Mutating a minibinder against dihydroneopterin aldolase

The target is 7,8-dihydroneopterin aldolase from Gammaproteobacteria: MDTVLIEGLALEAVIGVYKWEQQIHQRLLLDLELGCDIARAARDDDLSATLDYAAISARLQKFCNEHRFELVETFAERMAELLQQAFGVTWVRLTLRKPGAVVDAAFVGIRIERGQREG

The starting design is a helical minibinder of 90 residues: SEARRREMVFQLVPIIRRLAAKSGEYELAAQVGLIVAFFQDDERFLRRILRKAREVAGLSPLTQLREVLAEAKRYAREVGREGEVEEELQ

This is the structural model for those sequences.
Amino acid sequence: MDTVLIEGLALEAVIGVYKWEQQIHQRLLLDLELGCDIARAARDDDLSATLDYAAISARLQKFCNEHRFELVETFAERMAELLQQAFGVTWVRLTLRKPGAVVDAAFVGIRIERGQREG
Amino acid sequence: SEARRREMVFQLVPIIRRLAAKSGEYELAAQVGLIVAFFQDDERFLRRILRKAREVAGLSPLTQLREVLAEAKRYAREVGREGEVEEELQ
Repeated sequence: MDTVLIEGLALEAVIGVYKWEQQIHQRLLLDLELGCDIARAARDDDLSATLDYAAISARLQKFCNEHRFELVETFAERMAELLQQAFGVTWVRLTLRKPGAVVDAAFVGIRIERGQREG
Repeated sequence: SEARRREMVFQLVPIIRRLAAKSGEYELAAQVGLIVAFFQDDERFLRRILRKAREVAGLSPLTQLREVLAEAKRYAREVGREGEVEEELQ
């Protein structure tokens, strides 16, 4: 199955369990793999047959602007649902990272996979 | 600009969180975090607090938190907003 990659997407979100965290924006880092039929889009050089990377990125930031949560798990689950529902993505693998959450780690994060991977 | 202020906040948040974890002083870190949130649109504040954090980076985590908190409160007094900050720290 062919995939589209969006890696290192910086999102600004309100996230965390503490009162002060809920009053400021924090940077999250997102990697996405999205199922897409690359051969079909390339056959006719057809933009409408591939995923709109800019629209996806903008919609995810809009989602982060509209919601706040305590857990990275919640953000990841809701973003995966959004991608499937708003963009018709049938399969997604999503990695979401929060910097500085543990003393000796560069990042703490989660990776989820949702939908049906063909092939 | 807004982008510059946001970048400074993004630098400060991991510092506050790391100092809380290393020191175990989550109440002090929360006070610093609340004052940073109160002044998040104030570029002069953010620049001053980042400078202080860098100046004290070699000291113990507890001392770093105390120094940054004191600097944040001093700024609030200098700009006439100490009362509002004290309300946020309740």

The site on the target combines a short helical stretch (K19, W20, E21, Q23), strand residues (E12, Q26, R27, K98, P99) and loop residues (I24, H25, G100, A101, V103). It offers both charges and hydrophobic surfaces. The binder's first helix initially pairs R6, E7 and R17 with target E12, R27 and E21, respectively, while its second helix rests against target K19, W20 and Q23.

All structures and outcomes here come from a prediction model, not from measurement, and real binding may differ. Each mutant is made from and compared with the template, meaning the best design so far.

1. Problem: What do F10→R + P14→F in helix 1, with G33→F in helix 2, do to the starting design? Solution: The modelled interface improves, and this mutant becomes the template. Binder F10 lay against target E12, H25, Q26 and R27; arginine instead forms a salt bridge with E12, while staying against R27 despite their like charges. F33 covers target W20, which glycine hardly reached, and position 14 has no lasting contact either way. Elsewhere, binder R18 meets target V103 and E88 gains a backbone hydrogen bond with target K19, while the salt bridges of binder R6 and E7 disappear. The three mutations share the credit.

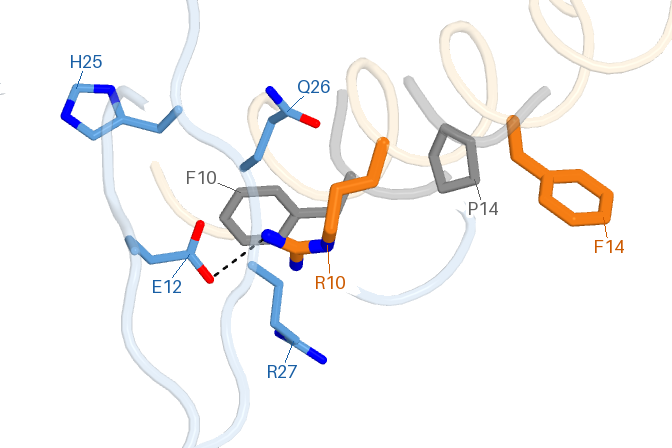
F10→R + P14→F, with old side chains in gray, new ones in orange, and target E12, H25, Q26 and R27 in blue. Only one of the repeated predictions is pictured each time, with dashes for its possible hydrogen bonds; only those that persist from model to model count as bonds in the text.

2. Problem: What is the effect of T63→E in helix 4? Solution: The prediction is essentially unchanged, and the template stays. Neither threonine nor glutamate holds a contact with the target, so the added negative charge apparently has little to act on.

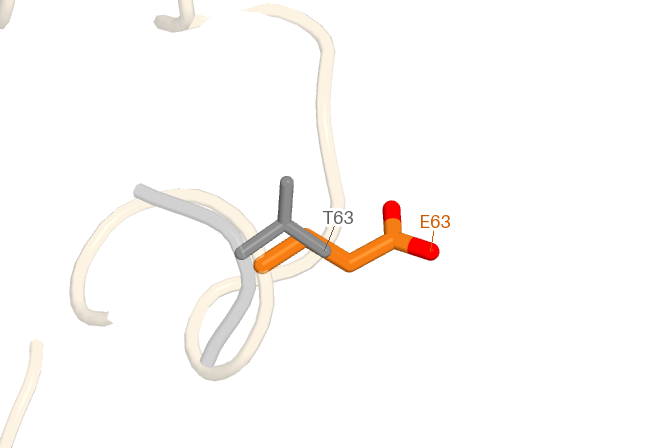
T63→E, with no target residue near enough to draw.

3. Problem: How does R10→D + A21→I + L34→H, spanning helices 1 and 2, fare? Solution: It is far less likely to bind, by the model, and is dropped. In the template, R10 pairs with target E12, A21 sits against target V103, and L34 leans on target K19 and W20. The mutant cannot be placed reliably, so any explanation is an inference: aspartate may repel E12, isoleucine may crowd V103, and histidine may be too polar to replace leucine.

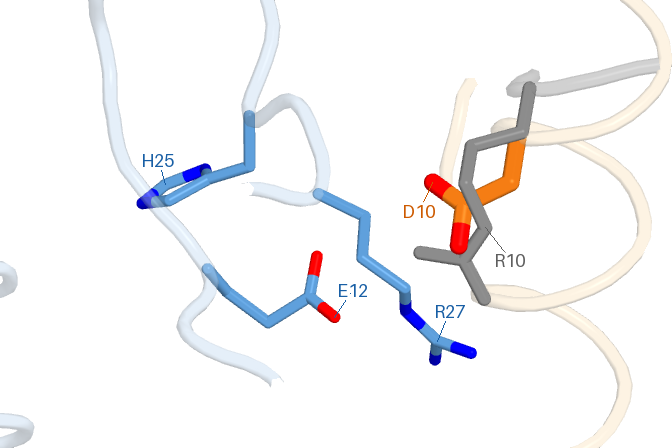
R10→D beside target E12, H25 and R27.

4. Problem: What follows from Q40→N + A72→M + E88→A, in a loop, helix 4 and helix 5? Solution: The predicted effect is neutral, so the template is kept. Binder Q40 donated a hydrogen bond to the backbone of target Q23, whereas the shorter asparagine rests on target I24. A88 only grazes target K19, without the earlier backbone hydrogen bond, and position 72 stays out of the interface. A new contact between binder A37 and target W20 may help offset the lost bonds.

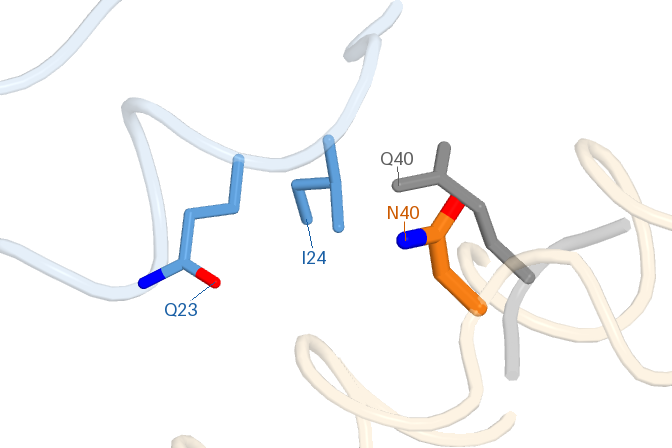
Q40→N beside target Q23 and I24.

5. Problem: How does the model respond to R17→Q + A21→G + Q40→Y, in helix 1 and a loop? Solution: The calculation strongly disfavors the mutant, leaving the template in place. Binder R17 had a salt bridge with target E21 and a hydrogen bond to target Q26, A21 touched target V103, and Q40 bonded to the backbone of target Q23. No dependable arrangement emerges for their replacements. Losing the arginine's charge is a plausible cause, but glycine can also loosen a helix, and tyrosine adds bulk to the loop.

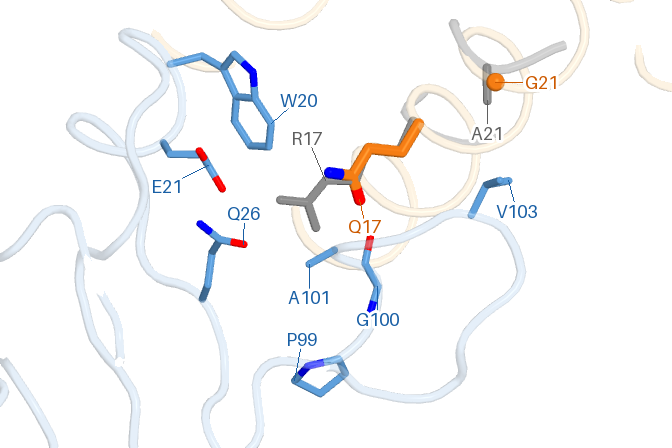
R17→Q + A21→G, with target residues including E21, Q26 and V103.

6. Problem: What happens with F33→I + A37→Y + E88→I, in helices 2 and 5? Solution: These mutations are expected to reduce affinity sharply and are not kept. The original residues met target W20, Q23 and K19, respectively, and the mutant has no trustworthy position on the target. Isoleucine may cover W20 less well than a flat ring does, or tyrosine may not fit where alanine did.

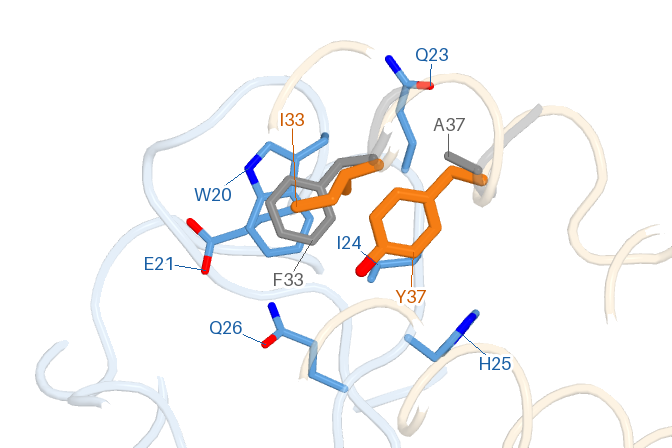
A37→Y + F33→I laid onto the template's pose, with target residues including W20, Q23 and I24.

7. Problem: What does R10→I in helix 1 do on its own? Solution: The modelled interface deteriorates, so arginine stays. Isoleucine still touches target E12 and R27 but cannot form the salt bridge. Binder R6 pairs with E12 instead, and F14 reaches target P99 and G100, yet these gains do not compensate. This suggests that a positive charge at position 10 is worth more than hydrophobic contact, even with target R27 close by.

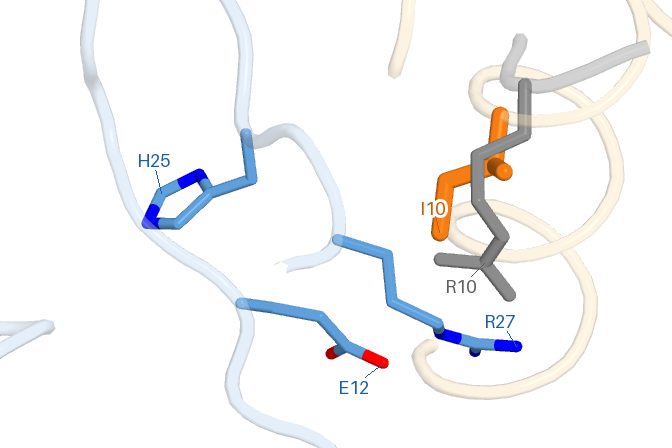
R10→I beside target E12, H25 and R27.

8. Problem: Where does the loop mutation E25→N leave the design? Solution: It is about as likely to bind as before, by the model, and the template stands. Binder position 25 has no persistent target partner, with or without its charge. Binder Q40 picks up a contact with target I24, to no evident benefit.

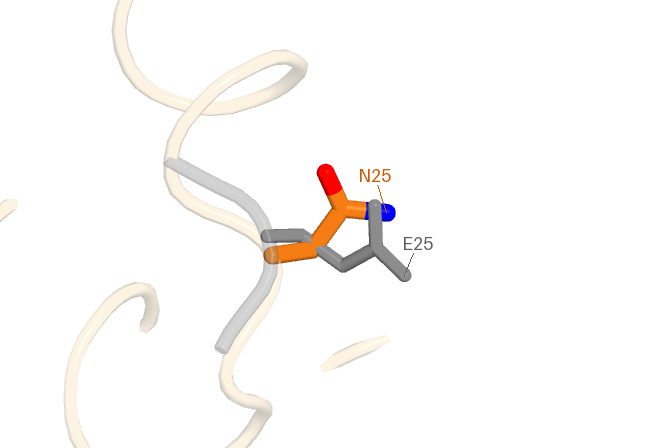
E25→N, with no target residue within drawing range.

9. Problem: How does F33→Y in helix 2 compare with the template? Solution: The predicted effect is negative, and phenylalanine is retained. Both rings lie against target W20, and they differ only by a hydroxyl group. The visible change is at binder R17, which gives up its hydrogen bond to target Q26, bonds to the backbone of target G100 and settles against G100 and A101. The hydroxyl may be poorly accommodated here, indirectly drawing the arginine away from a more useful partner.

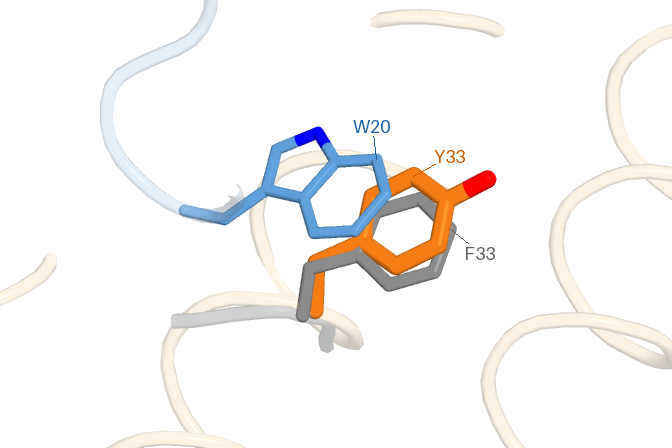
F33→Y beside target W20.

10. Problem: What comes of E2→L + T63→E + Y75→F, in helices 1 and 4? Solution: The calculation favors this mutant, which becomes the new template. None of the three positions holds a target contact before or after, although binder R6 gains a hydrogen bond to target H25. T63→E was neutral alone, which hints at the other two mutations or at the combination. The contacts do not show how they act.

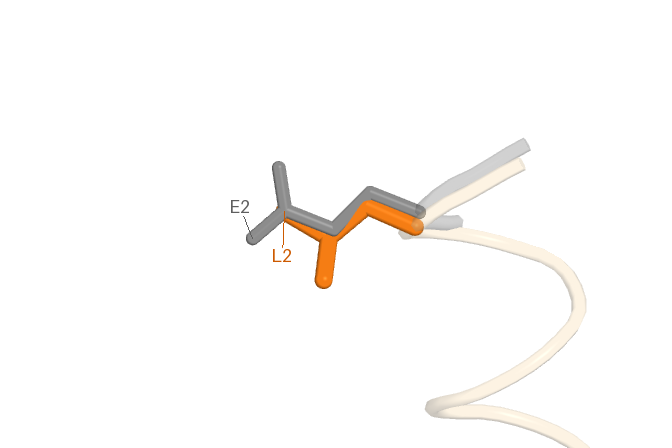
E2→L, with no target residue close enough to show.

11. Problem: What is the result of K22→R in helix 1? Solution: Predicted affinity stays about level, and the template keeps its lysine. That lysine has no stable target contact in the template, and arginine merely brushes target D104. Binder R18 gains a salt bridge with D104, a reminder that an extra charge pair need not improve a design.

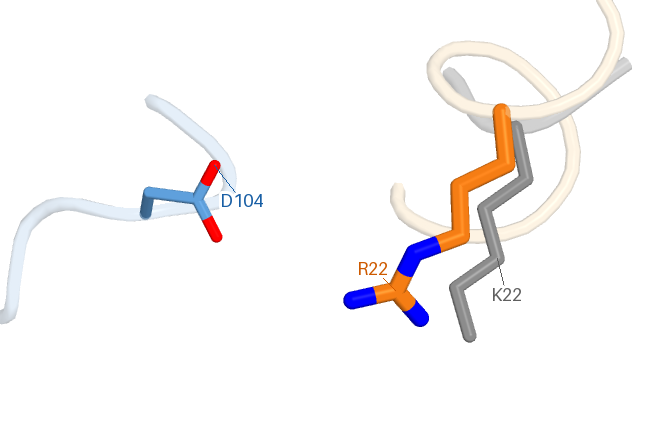
K22→R beside target D104.

12. Problem: How does R6→E + A37→S + Q40→L, in helix 1, helix 2 and a loop, turn out? Solution: The predicted effect is strongly negative, and the mutant is set aside. Binder R6 lay against target E12 and hydrogen bonded to target H25, while A37 and Q40 both engaged target Q23. The model finds no convincing placement afterward. Glutamate may repel E12, serine makes a small contact more polar, and leucine's side chain cannot hydrogen bond; any of these could contribute.

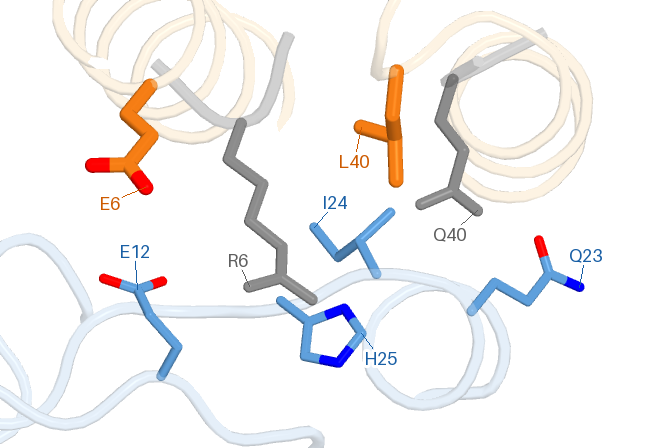
R6→E + Q40→L, with target E12, Q23, I24 and H25.

13. Problem: What does A30→E in helix 2 do? Solution: It is expected to enhance affinity and is carried into the template. Neither alanine nor glutamate keeps a contact with the target. The gain belongs to this single mutation, but the contacts leave it unexplained.

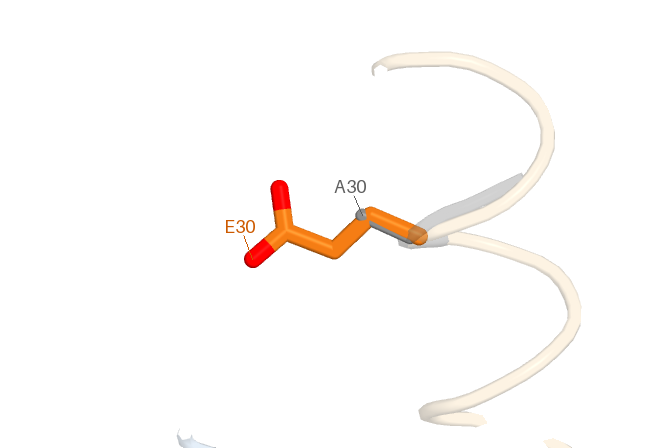
A30→E, with no target residue near enough to appear.

14. Problem: What is predicted for R6→L + R17→Q + F33→L, in helices 1 and 2? Solution: The modelled interface deteriorates greatly, and the template is unchanged. Binder L6 still touches target H25 but loses the hydrogen bond and the contact with target E12. Q17 rests on target W20 instead of bonding to target E21 and Q26, and L33 meets W20 without an aromatic ring. All three positions remain in contact, which suggests that touching the target cannot replace matching its chemistry.

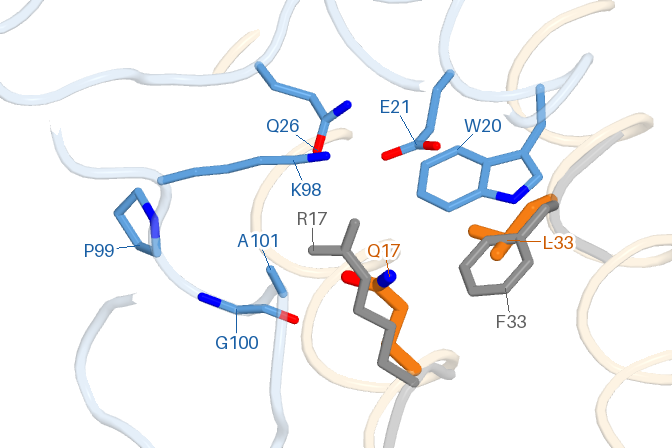
R17→Q + F33→L, with target residues including W20, E21 and Q26.

15. Problem: How does R6→E + R10→H + L34→I, in the same two helices, perform? Solution: By the model, binding becomes much less likely, so the template stays. Binder E6 brings a negative charge close to target E12, while H10 keeps contact with target R27 but loses the E12 salt bridge. I34 only skims target W20, where leucine lay against both K19 and W20. Binder E88 also loses its bond with K19, and a restored salt bridge from binder E7 to target R27 does not rescue the mutant. Poorer charge matching and looser packing may both be responsible.

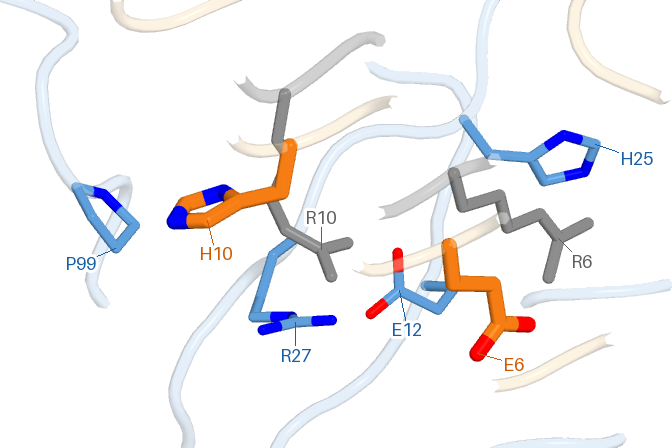
R6→E + R10→H, with target E12, H25, R27 and P99.

16. Problem: What happens with R6→H + F33→Y + E88→I, in helices 1, 2 and 5? Solution: The mutant is heavily disfavored by the calculation and is not adopted. Binder H6 touches target H25 without the arginine's hydrogen bond or its contact with target E12, and I88 scarcely reaches target K19. Y33 stays on target W20, but binder R17 again trades target Q26 for the backbone of G100. This echoes F33→Y alone, and the other mutations may deepen the loss.

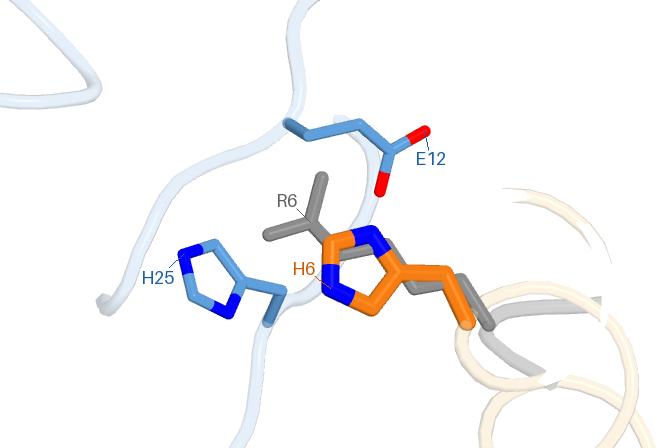
R6→H beside target E12 and H25.

The best design is mutant 13, which carries E2→L + F10→R + P14→F + A30→E + G33→F + T63→E + Y75→F. The model is confident in its interface and considers it far more likely to bind than the starting design.

Its sequence is: SLARRREMVRQLVFIIRRLAAKSGEYELAEQVFLIVAFFQDDERFLRRILRKAREVAGLSPLEQLREVLAEAKRFAREVGREGEVEEELQ

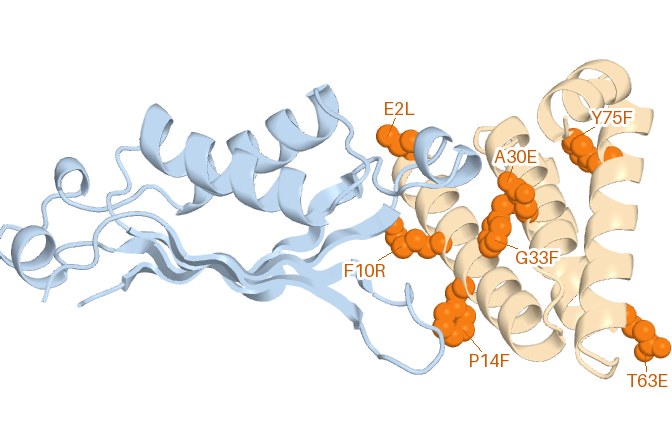
The whole final complex, with the target in pale blue, the binder in pale orange and the side chains that differ from the start as orange spheres.

What does this target want from a binder? The predictions favor arginines along helix 1: R10 paired with target E12, R17 bonded to target E21 and Q26, and R6 bonded to target H25. The evidence is most direct for R10, since the other two change only alongside further mutations. On the same helix, V9 and V13 supply hydrophobic contact with target I24 and W20, while R18 and A21 meet target V103.

On helix 2, the predictions favor phenylalanine at 33 and leucine at 34 against target W20, with a small alanine at 37 beside target Q23. Binder Q40 and E88 add hydrogen bonds, although one mutant loses both at no clear cost. Positions without direct contacts can matter too, as A30→E shows.

The single mutations to avoid, by the model, are isoleucine at 10 and tyrosine at 33. The predictions also weigh heavily against combinations that put acidic residues near target E12, remove the charge of binder R17, or replace the binder's F33 or L34 beside target W20.